Scientist: A tryptophan, with its broad aromatic ring, sits on a helix in the site we want to cover. The target is a polymerase nucleotidyl transferase domain-containing protein from the PVC group: MLENLPAPLLPHADALRQCLEAFDRVMPVQAVYLFGSYARGDARPDSDVDLCIVSEGAERQLEAAARLRHVMWDIWPRPSFTLVPIAPGRLAEKKSCGDHFFKTVLEEGIRLASKN

The starting minibinder has 93 residues: MEDILEELERLRRKVERRIEEAPTPYQRRIFESLKREVEILIEEARRGKIDEELYRAVRKLDEKIEVAAVIYLIAPYGLDNPDEYIEFFRRLQ

Folding the sequences together gives this model.
Amino acid sequence: MLENLPAPLLPHADALRQCLEAFDRVMPVQAVYLFGSYARGDARPDSDVDLCIVSEGAERQLEAAARLRHVMWDIWPRPSFTLVPIAPGRLAEKKSCGDHFFKTVLEEGIRLASKN
Amino acid sequence: MEDILEELERLRRKVERRIEEAPTPYQRRIFESLKREVEILIEEARRGKIDEELYRAVRKLDEKIEVAAVIYLIAPYGLDNPDEYIEFFRRLQ
Repeated sequence: MLENLPAPLLPHADALRQCLEAFDRVMPVQAVYLFGSYARGDARPDSDVDLCIVSEGAERQLEAAARLRHVMWDIWPRPSFTLVPIAPGRLAEKKSCGDHFFKTVLEEGIRLASKN
Repeated sequence: MEDILEELERLRRKVERRIEEAPTPYQRRIFESLKREVEILIEEARRGKIDEELYRAVRKLDEKIEVAAVIYLIAPYGLDNPDEYIEFFRRLQ
């Protein structure tokens, strides 16, 4: 399920797994990319774990972000997350038009999970 | 969830980082407003007003901070759904 997890996140592997399973129960999770400081290798202990959640259920990105946040509220202990959801079709469009943020996620990010 | 003050302090640090990293005055003002909300709840918790209303307020505030962070991350490069963006900021007021 989880793959390519950087060493600093290995102590959090069970919490990550539980969160991804909770996300998948409320919307299909097609892929998960780690981005930001943990992907770059310059994270601090208090840094967020930045995840891009690719899901058909994320057409309304802000509602999806809130919903994913809600379902993991009681999963503890866990690291602090920032969750950026995006639908697969939208991600493909962002890639094709050269969107800077999602280009960075796809090029510099670490794929932690795919095709649940 | 274990110690509400500890959770509120974590939220304050997260928002302070967002303020420092904000690329625009709009984003900075959003996080500054959220920081004021966190500080109000910290003060209430320190006075011993730790009840169900406080827990609900903290959950809601955590959600607002998350949504604002998503906007921060993608808004410099454009949002696909402008109605969603407008709706979020309307709710902040």

Colleague: That tryptophan is the target's Trp73. All the structures and outcomes we discuss are computed, and none is measured.

Scientist: Take binder substitutions Arg59Lys, Glu63Asp, Glu66Met and Tyr77Gly. The old residues touch the target's Trp73 and Asp74, Ala66, Arg69 and Leu83, and His100, respectively. Is this variant tighter or looser?

Colleague: Predicted looser, with no reliable pose. Methionine cannot keep the salt bridge to Arg69, but any of the four could contribute.

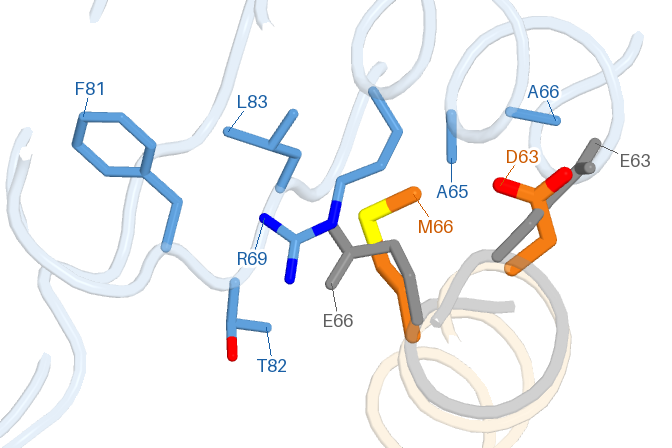
Glu66Met and Glu63Asp near target Ala66, Arg69 and Leu83, with old side chains gray, new ones orange and target residues blue. Each close-up shows one of several predicted models, with close polar atoms joined by dashes; the text counts only contacts that most of the models share.

Scientist: Next, Glu7Arg, Lys14Tyr and Arg59Asn. Glu7 grazes the target's Trp73, while Lys14 and Arg59 pair with its Asp48 and Asp74. Gain, loss or no change?

Colleague: A large predicted loss, and the placement is uncertain. Removing positive partners for those aspartates may be responsible.

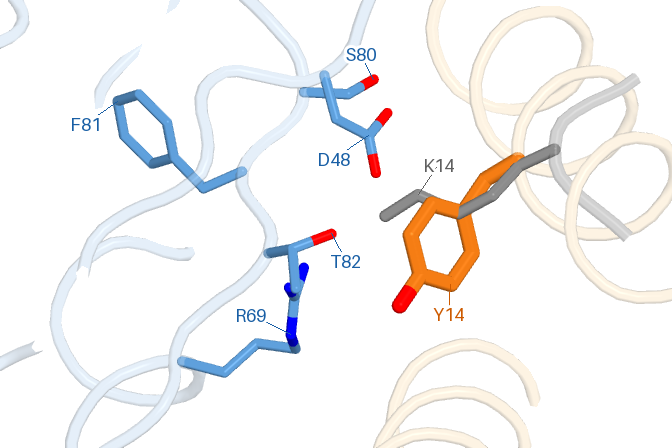
Lys14Tyr near target Asp48, Arg69 and Phe81.

Scientist: Val70, on the binder's third helix, rests against target Leu62. Does Val70Glu favour or disfavour binding?

Colleague: It strongly disfavours predicted binding, leaving no trustworthy pose. A carboxylate probably pays too much to shed water in this nonpolar spot.

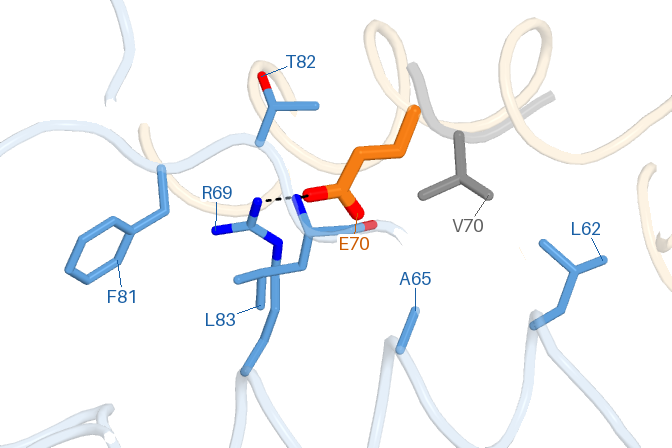
Val70Glu near target Leu62, Ala65 and Leu83.

Scientist: Consider Asp62Asn, Glu66Pro and Ile74Pro on that helix. Both acids pair with target Arg69, and Ile74 meets target Phe101 and Phe102. Does the binder become less sticky?

Colleague: Yes, far less in the prediction, with no dependable pose. The prolines may break the helix, and the charge pairing goes too.

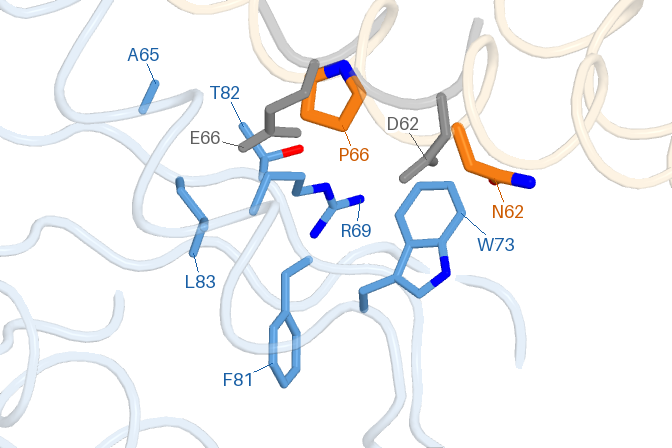
Glu66Pro and Asp62Asn near target Arg69, Trp73 and Leu83.

Scientist: Arg17, on the first helix, forms salt bridges with target Asp46 and Asp48. Does Arg17Gln tighten or loosen the modelled complex?

Colleague: Neither, so we keep arginine. Glutamine finds no lasting contact, which suggests those bridges add little, perhaps because water competes for them.

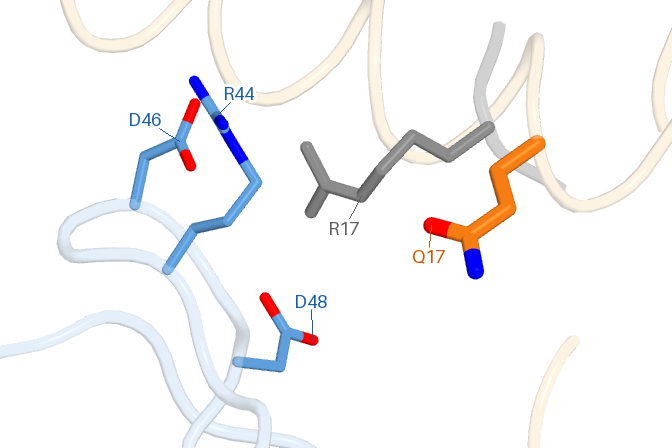
Arg17Gln near target Arg44, Asp46 and Asp48.

Scientist: Asp3, early in that helix, has no steady partner. Would Asp3Arg disrupt binding?

Colleague: No, it enhances predicted binding and becomes the working design. Arginine lies against target Trp73 and Trp76 and hydrogen-bonds to the Trp73 backbone. Its flat, positive tip suits aromatic rings, apparently outweighing repulsion from target Arg78.

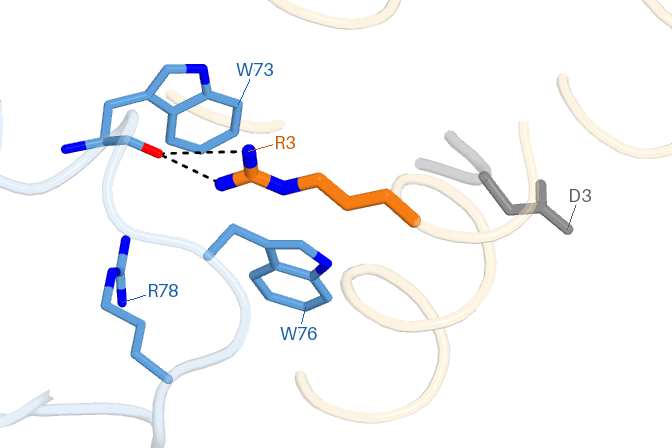
Asp3Arg near target Trp73, Trp76 and Arg78.

Scientist: Now Arg3Leu with Ile74Tyr. Arg3 holds those tryptophans, and Ile74 currently touches target Phe35 and Phe101. Tighter or looser than the working design?

Colleague: Predicted much looser, without a convincing pose. Leucine lacks arginine's hydrogen-bonding tip, and tyrosine may crowd the phenylalanines, but we cannot separate the effects.

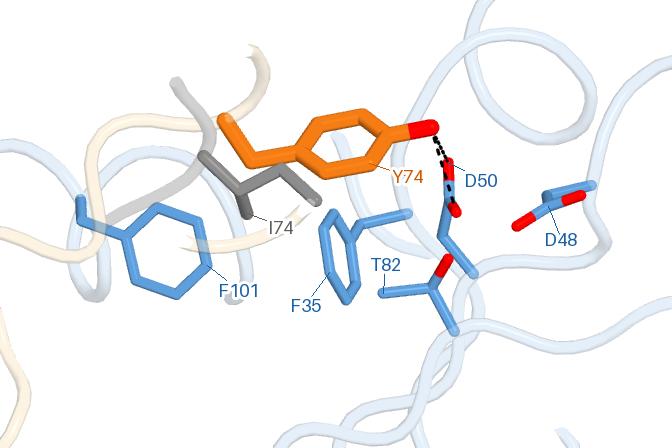
Ile74Tyr near target Phe35, Asp50 and Phe101.

Scientist: What about Gly78Glu with Tyr85Ala? The loop glycine skims the target's Lys94, Asp99 and Phe102, and Tyr85, on the fourth helix, leans on its Gln61 and Leu62. Gain or loss?

Colleague: A predicted loss. Glutamate sits near the like charge of Asp99, and alanine hardly reaches Leu62. Either might matter.

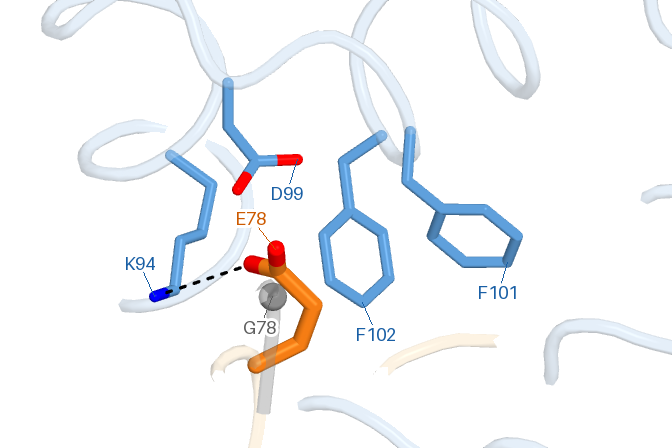
Gly78Glu near target Lys94, Asp99 and Phe102.

Scientist: Asn81, in the same loop, brushes target Gln61. Does Asn81His favour binding?

Colleague: It disfavours it in the model. Histidine only grazes target Glu59 and Arg60. Binder Asp83 gains a salt bridge to Arg60, but packing against target Phe101 and Leu62 thins, possibly the greater cost.

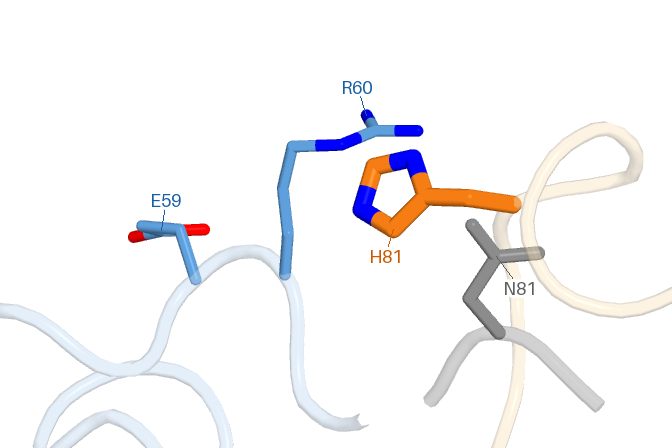
Asn81His near target Glu59 and Arg60.

Scientist: Try Ile74Val with Glu84His. Ile74 sits against the target's phenylalanines, while Glu84 touches its Arg60 and Leu62 and hydrogen-bonds to its Glu63 backbone. Less sticky?

Colleague: Yes, predicted far less sticky. Valine slips off the rings and histidine finds no stable partner, so both patches probably lose their grip.

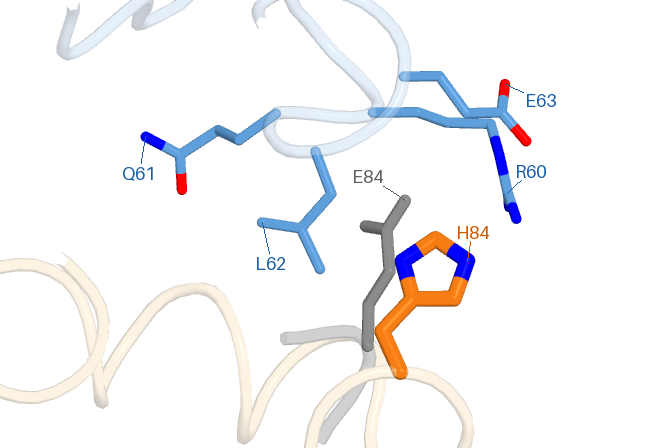
Glu84His near target Arg60, Leu62 and Glu63.

Scientist: Next come Glu66Asn and Gly78Asp. Glu66 pairs with target Arg69 and hydrogen-bonds to the backbone of target Leu83, while Gly78 makes only glancing contacts. Does the modelled complex tighten or loosen?

Colleague: It tightens, and both are carried forward. Asparagine hydrogen-bonds to Arg69 and keeps the Leu83 backbone bond, so a charge seems unnecessary here. Aspartate only skims target Gln61, Arg90 and Lys94, and the credit cannot be divided.

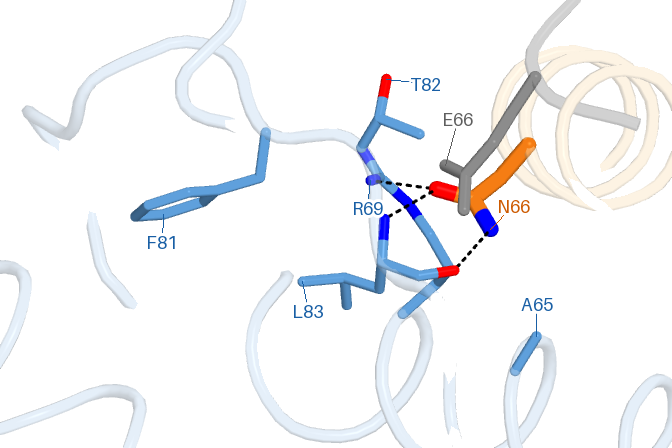
Glu66Asn near target Arg69, Thr82 and Leu83.

Scientist: Take Glu20Arg, Asp80Ala and Asn81His. Glu20 has no steady contact, Asp80 pairs with target Arg90 near target Glu93, and Asn81 brushes target Arg60. Would they disrupt binding?

Colleague: No, predicted binding improves, giving a new working design. Binder Arg20 remains unengaged, Ala80 rests on Arg90 without repelling Glu93, and His81 hydrogen-bonds to Arg60. That histidine hurt on its own earlier, so its effect may depend on the surrounding loop.

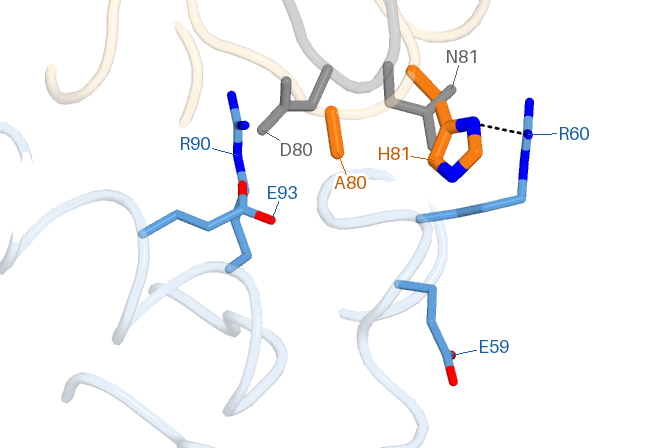
Asp80Ala and Asn81His near target Arg60, Arg90 and Glu93.

Scientist: Now Arg3Glu, Glu7Pro and Arg17Gln. Arg3 and Glu7 cover the target's tryptophans, Glu7 also pairs with its Arg78, and Arg17 just reaches its Asp48. Tighter or looser?

Colleague: Predicted looser. Glu3 loses contact, proline retains only Trp76, and glutamine skims the aspartate loop. Since Arg17Gln was neutral earlier, uncovering the tryptophans is the likelier cause.

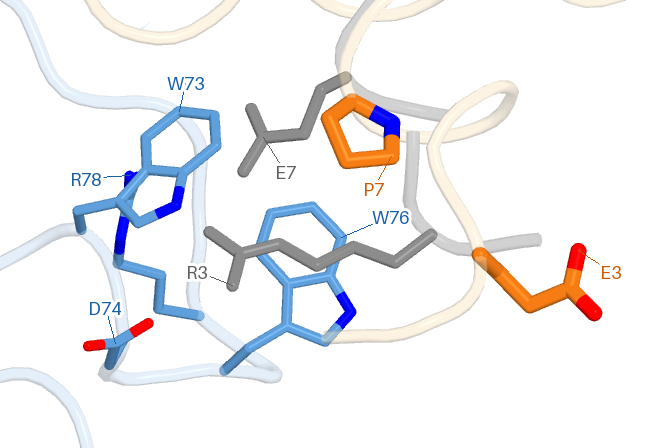
Glu7Pro and Arg3Glu near target Trp73, Trp76 and Arg78.

Scientist: Consider Lys14Leu with Val70Thr. Lys14 binds the target's Asp48 and Phe81 backbone, and Val70 nestles against its Leu62 and Val84. Gain or loss?

Colleague: A large predicted loss. Leucine has no lasting partner. Threonine keeps Val84 and hydrogen-bonds to the target's Leu83 backbone but leaves Leu62. That new bond probably cannot repay the lost charge pair and nonpolar packing.

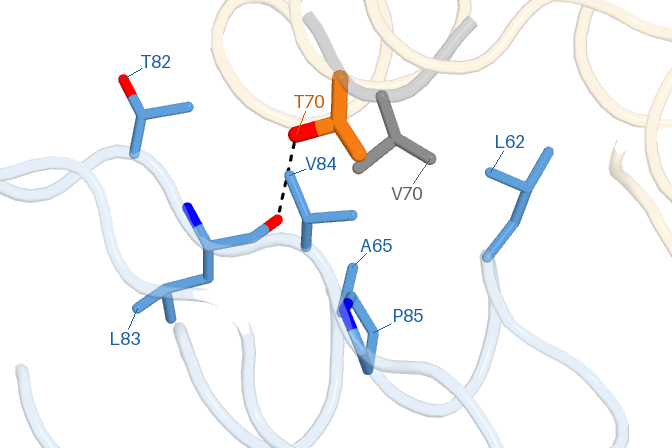
Val70Thr near target Leu62, Leu83 and Val84.

Scientist: Arg59 now touches target His70 and Trp73, hydrogen-bonding to the histidine's side chain and backbone. Does Arg59Lys alone favour binding?

Colleague: Predicted binding is about the same, so arginine stays. Lysine loses the backbone bond but keeps the rest, suggesting either long, positive side chain serves.

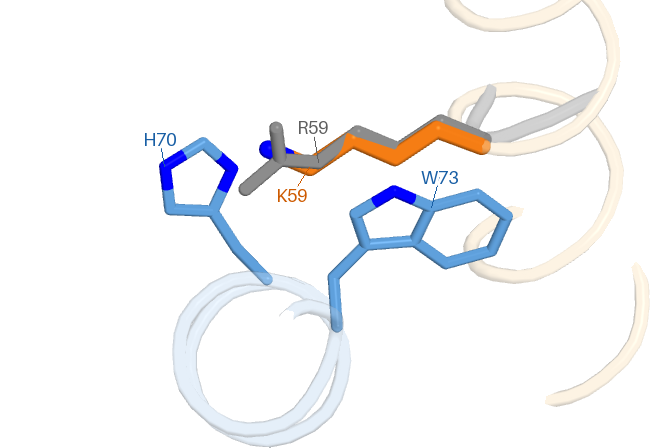
Arg59Lys near target His70 and Trp73.

Scientist: Try Arg17Tyr, Arg59Ile, Asp78Tyr and His81Gly. The old residues respectively graze target Asp48, hold His70 and Trp73, bind Lys94 and Arg90, and hydrogen-bond to Arg60. Less sticky?

Colleague: Yes, according to the prediction. Tyr17 reaches target Arg44, and Tyr78 spreads over target Gln61, Val84, Pro85 and Phe102. However, isoleucine drops His70, glycine drops Arg60, and the Lys94 salt bridge disappears. The added packing apparently fails to compensate.

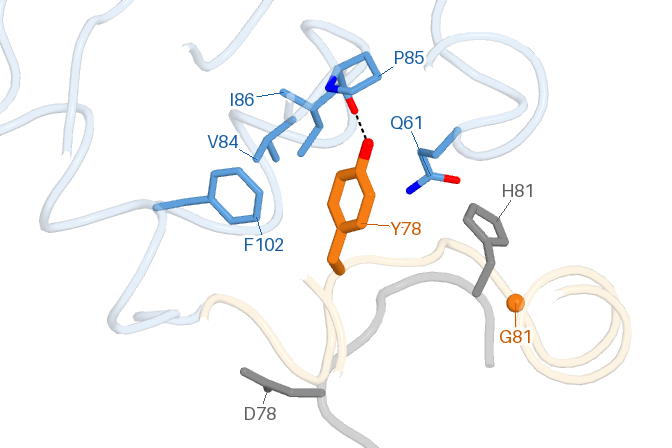
Asp78Tyr and His81Gly near target Gln61, Pro85 and Phe102, with the old binder laid onto the new pose.

Scientist: Next, Glu63His, Asn66Glu and Asp78Trp. Binder Glu63 touches the target's Ala66 and His70, Asn66 bonds to its Arg69 and Leu83, and Asp78 pairs with its Lys94. Does the modelled complex tighten or loosen?

Colleague: It loosens greatly, and the pose shifts. Glu66 restores the Arg69 salt bridge, but histidine loses the His70 bond and the new tryptophan finds no partner. Contacts with target Trp73 also fall away, so the damage may come from the whole binder moving.

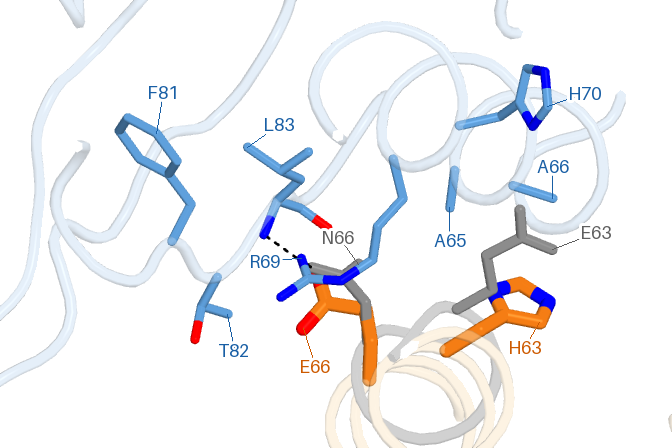
Asn66Glu and Glu63His near target Ala66, Arg69 and His70.

Scientist: Take Arg10Met, Arg59Lys, Val67Ala and Tyr85Val. Arg10 lies along target Trp76, Pro79 and Ser80, close to target Arg78. Arg59 holds His70 and Trp73, Val67 touches target Leu62, and Tyr85 grazes it. Would these disrupt binding?

Colleague: No, they enhance predicted binding and are kept. Methionine preserves the packing without a positive charge beside Arg78, a plausible but unisolated benefit. Lysine keeps Trp73, alanine keeps Leu62, and Val85 has no steady contact.

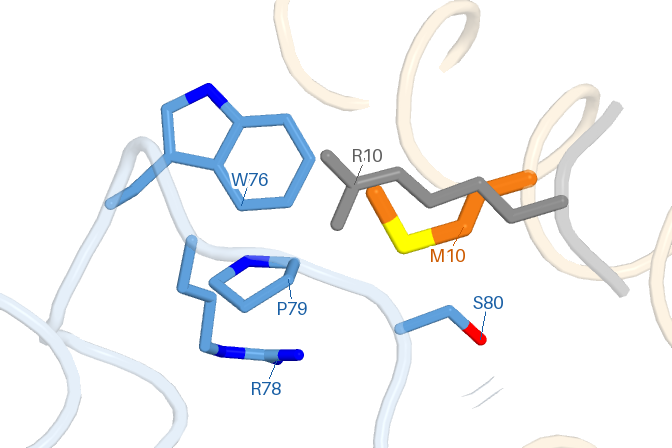
Arg10Met near target Trp76, Arg78, Pro79 and Ser80.

Scientist: Which design is best overall?

Colleague: That last one, predicted to bind far better than the start, with a confidently modelled interface: MERILEELEMLRRKVERRIREAPTPYQRRIFESLKREVEILIEEARRGKIDEELYRAVKKLDEKINAAAVIYLIAPYDLAHPDEVIEFFRRLQ

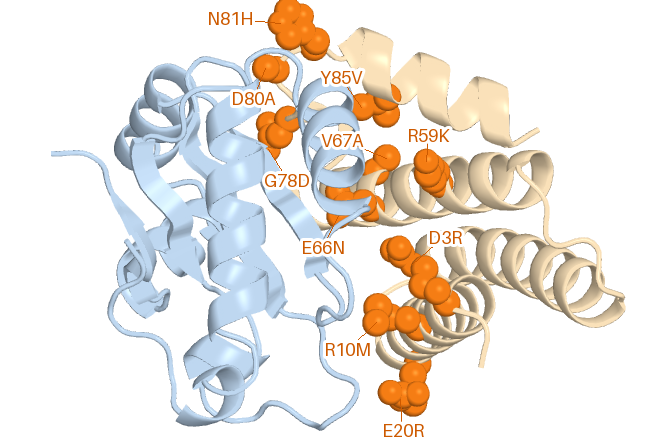
The final complex, with the target pale blue, the binder pale orange and side chains that differ from the start as orange spheres.

Scientist: So what does this target want from a binder?

Colleague: The predictions favour covering its Trp73 and Trp76, with arginine at binder position 3, supported by Glu7, Met10 and arginine or lysine at 59. They favour nonpolar Val70 and Ile74 against its Leu62, Val84 and phenylalanines. Around that core, binder Lys14 pairs with target Asp48, Asp62 and Asn66 engage target Arg69, Asp78 meets target Lys94, and His81 and Glu84 hold the stretch around target Arg60.

The clearest thing to avoid is an acid at binder position 70. Variants with helix prolines, replacements for Lys14 or Ile74, or aromatics at 78 also fare poorly in the predictions, though those warnings all rest on combined substitutions.